User: My target is a cyclic nucleotide-binding-like protein from Magnetospirillum gryphiswaldense: MSVPERKTFTKGSVIFKEGESGREAYLLQKGKVRIFKTVSGKRITIGIVQPGQVFGELALLDNGGRMGAAVVEEDALCLVMSKASIDHMMNEAPAGLATLVHSLLGTMRVMGDELAQSKAELEELRKN

My starting nanobody is: QVKLEESGGGLVQAGGSLRLSCAASGSNIKDLIIGWFRQAPGKEREFVADIDVAYNTPYYADSVKGRFTIYRDNYKNTVYLQMNSLKPEDTAVYYCNAINIKLYKMYWGQGTQVTVSS

Folding the sequences together gives this model.
Amino acid sequence: MSVPERKTFTKGSVIFKEGESGREAYLLQKGKVRIFKTVSGKRITIGIVQPGQVFGELALLDNGGRMGAAVVEEDALCLVMSKASIDHMMNEAPAGLATLVHSLLGTMRVMGDELAQSKAELEELRKN
Amino acid sequence: QVKLEESGGGLVQAGGSLRLSCAASGSNIKDLIIGWFRQAPGKEREFVADIDVAYNTPYYADSVKGRFTIYRDNYKNTVYLQMNSLKPEDTAVYYCNAINIKLYKMYWGQGTQVTVSS
């Protein structure tokens, strides 16, 4: 049916921006990707994506915006995960598991926001 | 649940050839992208090549294009890496790697040493 699509990104590339709607997620095969949020004009890192990890999937699972921006730190090779593939997996899952996944997504978004805010506040205190 | 077993490493003179094998078990091989990463002492693991087994579609790192060929066995759950025109810079532990494209999960073999003497 589908040939797996793969995308390459050079160091410094922006894969997606915070708050954007998304139509695909990624499995990082090679490279390094940094996830950050902007707080008061500052870029605050909330995660580092290593090979073998999936990123960008939250936006597809709950139809919310991207939780953070994804920027390539080392030339990357990614396997593309389409929205259709993710929707298919969720439709095949038992309904209770889908509910649990959505509950965890809500928690992860709150924690990501709180982490970014706390790191920004700590950075300001250290300047003083 | 995918298990990967590498073989075929060894010592070879510069300009020589080796063929690595990776046997996969525990999954339908058509669900896998199978390939190789390598790691030299003190360096980060780097991508070498892989193949989408179902579509027989290879992909290569620039550093090995034209020298290395990856291909599947028509009758076995095995993928081969033919390494020609070997250079001392190719010396590394070579790790078989698989991605199950239905599960989006990545698996590693135990590694096999390739040493290219000048």

Where do they meet?

Advisor: The modelled site spans the target's N-terminal residues through R6, strands carrying L27, Q29, L77, L79 and M81, and helical M89. Numbering runs sequentially along each chain, without an antibody scheme. All structures and outcomes here are computed predictions, untested by experiment.

User: So if I introduce Y59K and I99T, does predicted binding go down?

Advisor: Yes, it drops sharply. In the starting nanobody, CDR2's Y59 lies against target R6 and L77, and CDR3's I99 against target L27 and Q29. The mutant has no reliable pose, but lysine may repel R6 while threonine sacrifices hydrophobic surface.

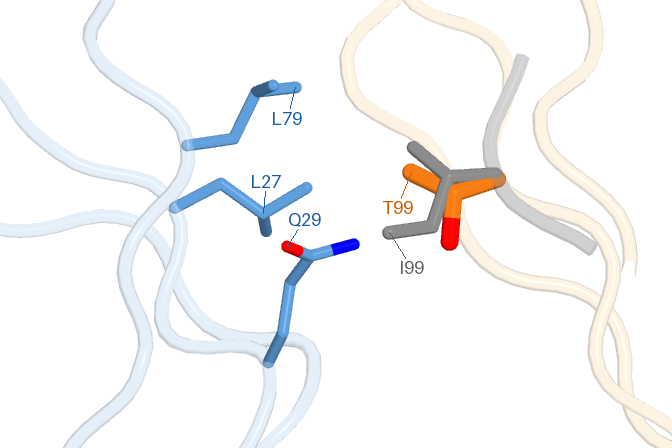
I99T, with the old side chain gray, the new one orange, and target L27, Q29 and L79 blue. Each close-up shows one of several predicted models, with close polar atoms joined by dashes; the text follows the consensus of the predictions, so the two can differ.

User: What is the expected outcome of D52W with I99V?

Advisor: Probably improved binding, so this mutant becomes the reference, the design to build on. In CDR2, D52 only grazes target P4, whereas tryptophan covers P4, E5, R6 and L79. V99 keeps isoleucine's partners. The wider coverage may help, though neither change is isolated.

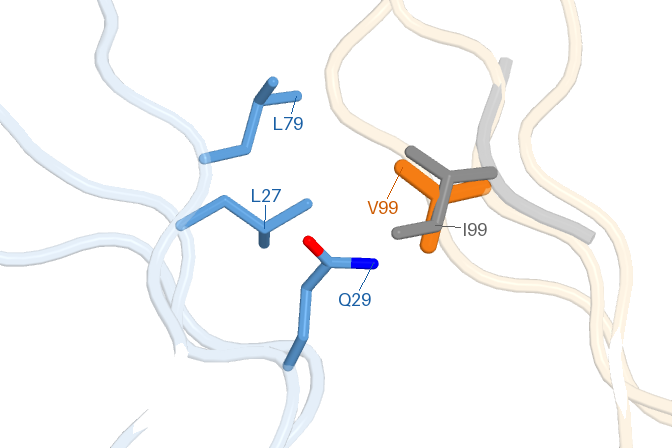
I99V beside target L27, Q29 and L79.

User: Quick q: do A54S and Y104W make it bind better?

Advisor: No, predicted binding stays about the same, and neither is kept. Binder position 54 makes no lasting contact either way. CDR3's 104 holds on to target L79 and M81 while trading M89 for L27.

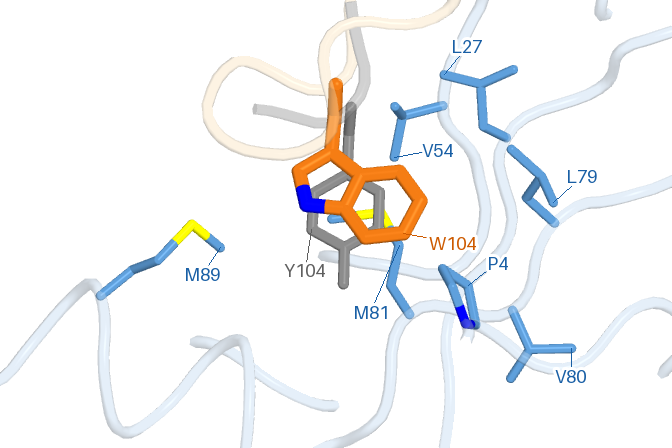
Y104W among target L27, L79, M81 and M89.

User: Is W52T with Y55V and Y104W an upgrade?

Advisor: Yes, a predicted upgrade, and the new reference. The smaller T52 and V55 leave their predecessors' contacts for target V3. W104 keeps target L79, M81 and M89 and adds P4, L27 and V80. Since Y104W brings no gain alongside A54S, trimming CDR2 may be what lets the larger ring settle onto this hydrophobic patch.

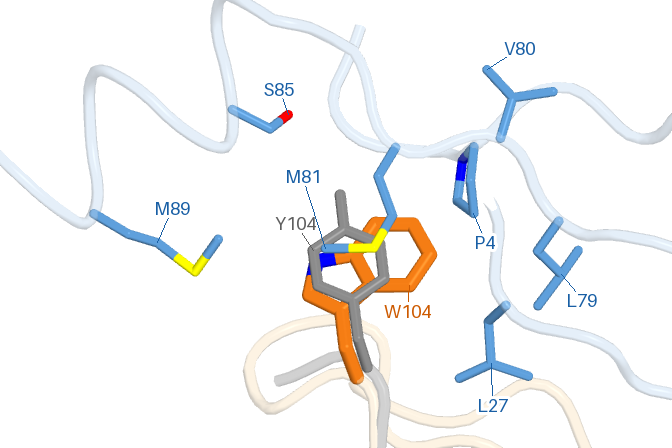
Y104W with target P4, L27, L79, V80, M81 and M89.

User: Is I33L plus I101L neutral as far as binding goes?

Advisor: No, it's predicted to be beneficial, and both changes join the reference. CDR1's 33 stays on target L79, while CDR3's 101 keeps target P4 and gains M1. Binder A54 and T57 also pick up target M1 and V3, respectively, so leucine's different branching may improve the fit around the N-terminus.

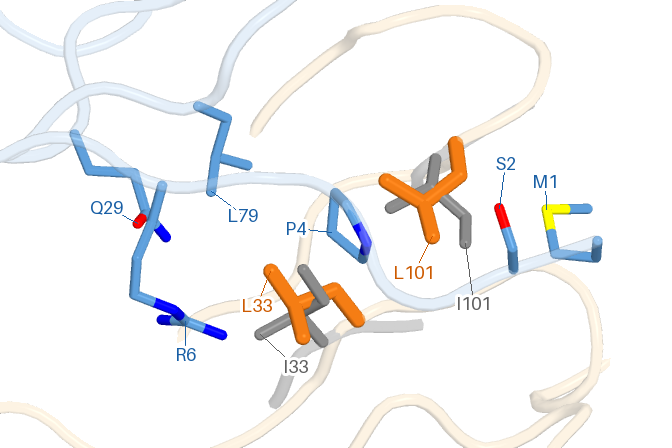
I33L and I101L near target M1, P4 and L79.

User: If I introduce D50R, Y59E and L101M, does binding go down?

Advisor: Yes, a steep drop is predicted. Binder D50 forms a salt bridge with target R6, and arginine puts a like charge there instead. E59 replaces tyrosine's packing with its own bridge to R6, apparently without compensating. M101 also loses target M1.

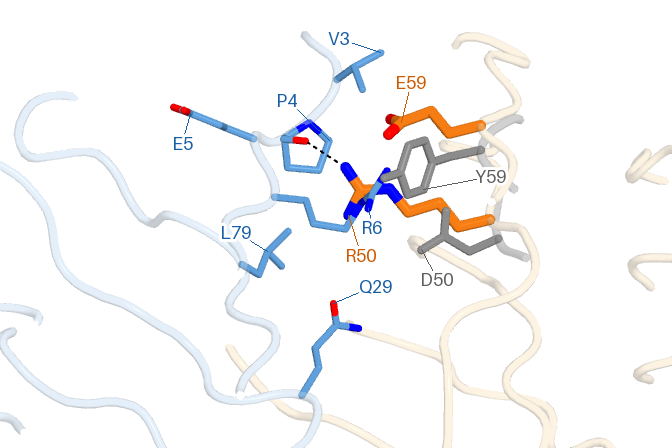
D50R and Y59E around target P4 and R6.

User: What should I expect from D50N, Y59F and W104F?

Advisor: Probably diminished binding. Uncharged N50 gives up the salt bridge, and the smaller F104 retains target M81 and M89 but misses L27 and L79. F59 still rests on target R6, making the other two changes likelier causes.

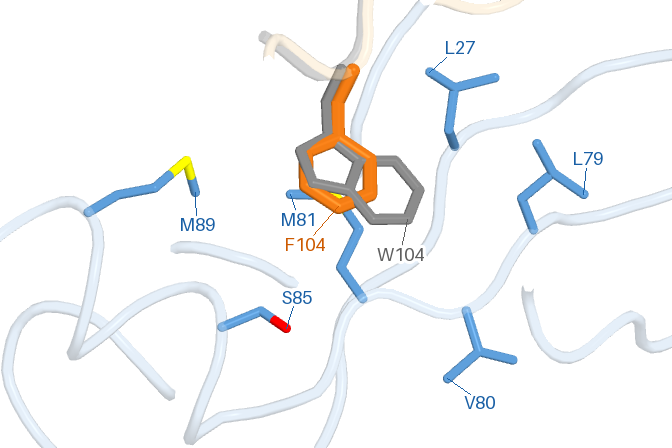
W104F facing target L27, L79, M81 and M89.

User: Do A54S and K105R make the nanobody bind better?

Advisor: No, modelled binding is about level, so the reference stands. S54 swaps packing against target M1 for a hydrogen bond to its backbone. Binder position 105 only brushes target L27 with either side chain.

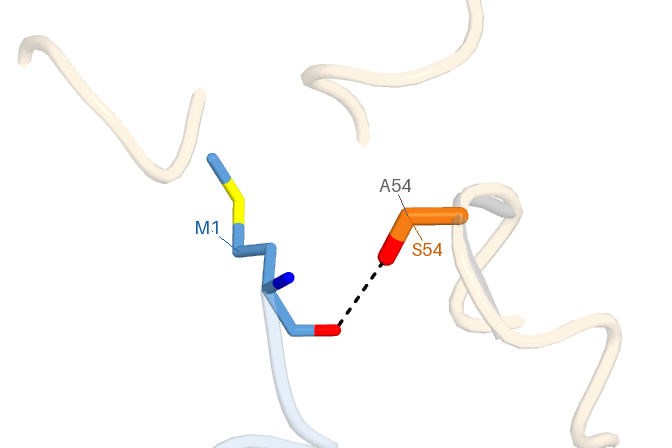
A54S next to target M1.

User: Is T52V with A54S and L101T an upgrade?

Advisor: No, a predicted downgrade. V52 adds target M1 to its V3 contact, but S54 hardly reaches M1, and T101 loses target P4. A shorter, more polar residue at 101 may suit that nonpolar stretch poorly.

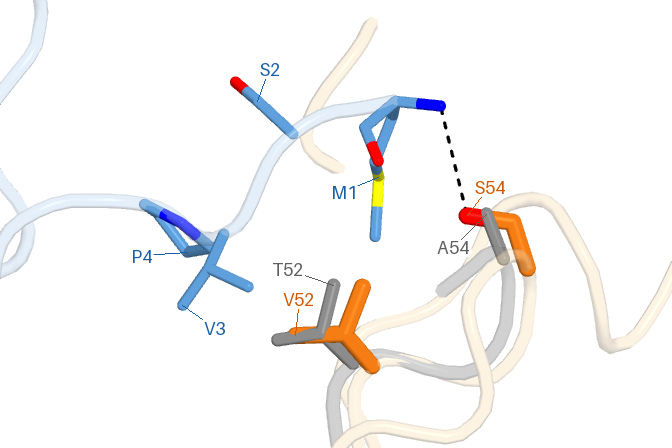
T52V and A54S along target M1 through P4.

User: Is V55L plus N97W neutral?

Advisor: No, it's predicted to be very detrimental. L55 gains firmer contact with target S2 and V3, but CDR3's 97 exchanges a hydrogen bond to target Q29 for contact with L27. The pose shifts, and binder E44 loses its salt bridge to target K30. Tryptophan may be too bulky here.

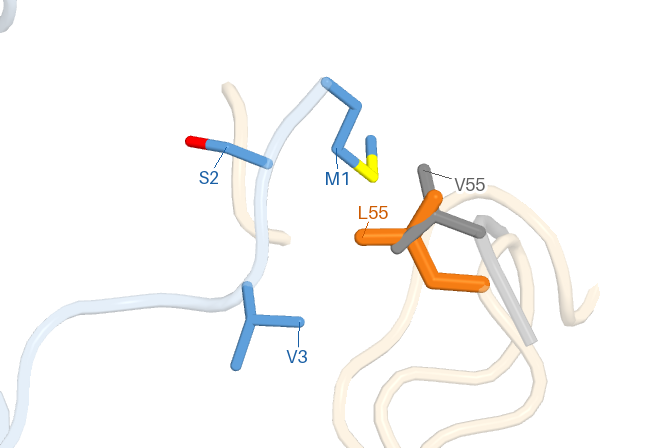
V55L beside target M1, S2 and V3.

User: So with D50Y and Y59R, does binding go down?

Advisor: Yes, it falls heavily in the predictions. Both reference residues engage target R6. No dependable pose emerges, but removing the acid and adding a positive charge nearby plausibly turns attraction into repulsion.

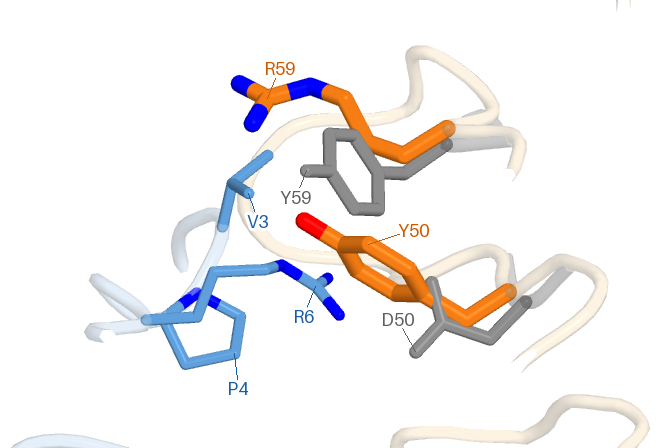
Y59R and D50Y overlaid on the reference pose, near target V3, P4 and R6.

User: What is the expected outcome of L33M and L101Y?

Advisor: Probably weaker binding. M33 stays on target L79, and Y101 adds target V3 to M1 and P4. However, binder F37 and N97 both lose target Q29, suggesting that the local gain disturbs the fit elsewhere.

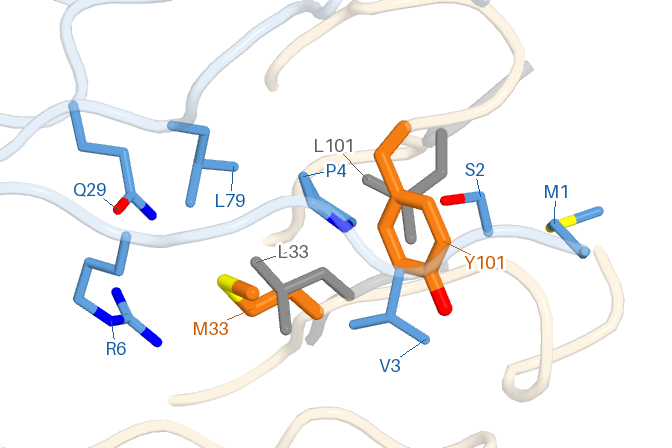
L101Y and L33M with target M1, V3, P4, Q29 and L79.

User: Quick q: do D50K, W104I and M106F improve binding?

Advisor: No, it's expected to bind far worse. The mutant cannot be placed with confidence, so its contacts are unknown. The changes reverse the charge facing target R6, remove the broad ring at 104, and replace a methionine lying against target Q29, P51 and G52. Any could contribute.

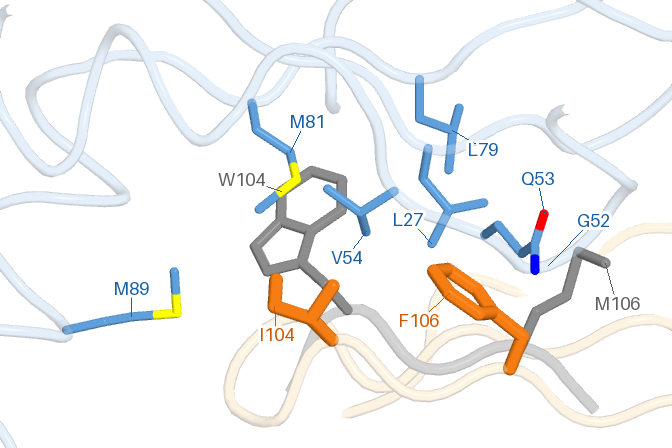
W104I and M106F overlaid on the reference pose, near target L27, G52, L79 and M81.

User: Is T57F with M106H an upgrade?

Advisor: No, a large predicted downgrade. F57 keeps threonine's contact with target V3, while H106 retains only target G52, losing Q29 and P51. Histidine may fit less well than flexible methionine, though bulk at 57 could also hurt.

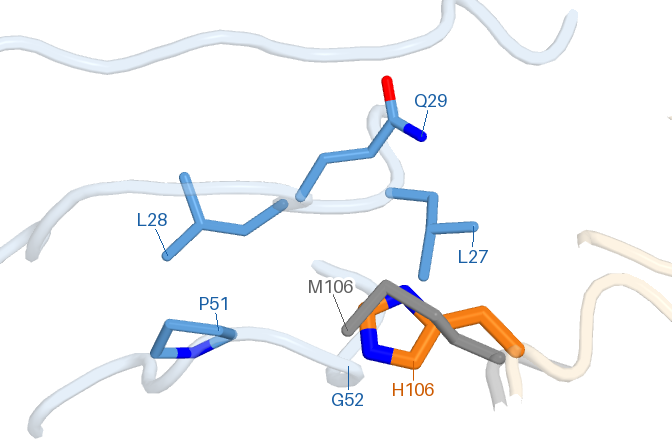
M106H beside target Q29, P51 and G52.

User: Is T52W plus K102Y neutral?

Advisor: No, it's predicted to be detrimental. W52 keeps target V3 and adds a hydrogen bond to M1's backbone, while Y102 touches M1 as lysine does. Binder A54 loses M1 and W104 loses target M89, but these mixed contacts don't clearly explain the decline.

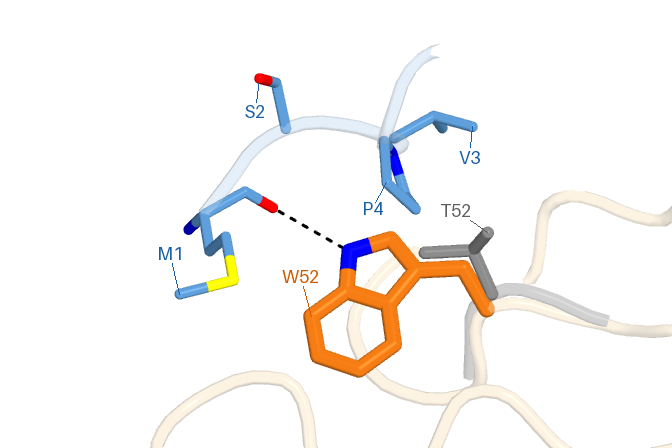
T52W near target M1 and V3.

User: Which design comes out best overall?

Advisor: The reference carrying I33L, D52T, Y55V, I99V, I101L and Y104W, which has a confidently modelled interface and is predicted to bind far better than the start: QVKLEESGGGLVQAGGSLRLSCAASGSNIKDLLIGWFRQAPGKEREFVADITVAVNTPYYADSVKGRFTIYRDNYKNTVYLQMNSLKPEDTAVYYCNAVNLKLWKMYWGQGTQVTVSS

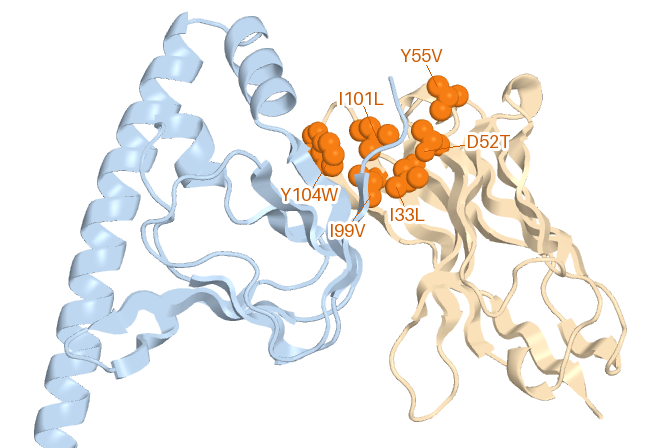
The whole complex, with the target pale blue, the binder pale orange, and side chains that differ from the start as orange spheres.

User: What does this target want from a binder?

Advisor: The predictions favor acidic D50 and aromatic Y59 at target R6, broad W104 on the patch of target L27, L79, M81 and M89, compact N97 hydrogen bonding to target Q29, and flexible M106 against target P51 and G52. Around these, they favor aliphatic L33 and V99 on target L79, and modest side chains such as T52, A54 and L101 along the target's N-terminus. Framework F37 and F47 cover target L77, while E44 pairs with target K30.

They argue against positive charge at binder 50 or 59, bulk at 97, smaller residues at 104 and rings at 106. Because the changes come in groups, each single-position preference remains an inference.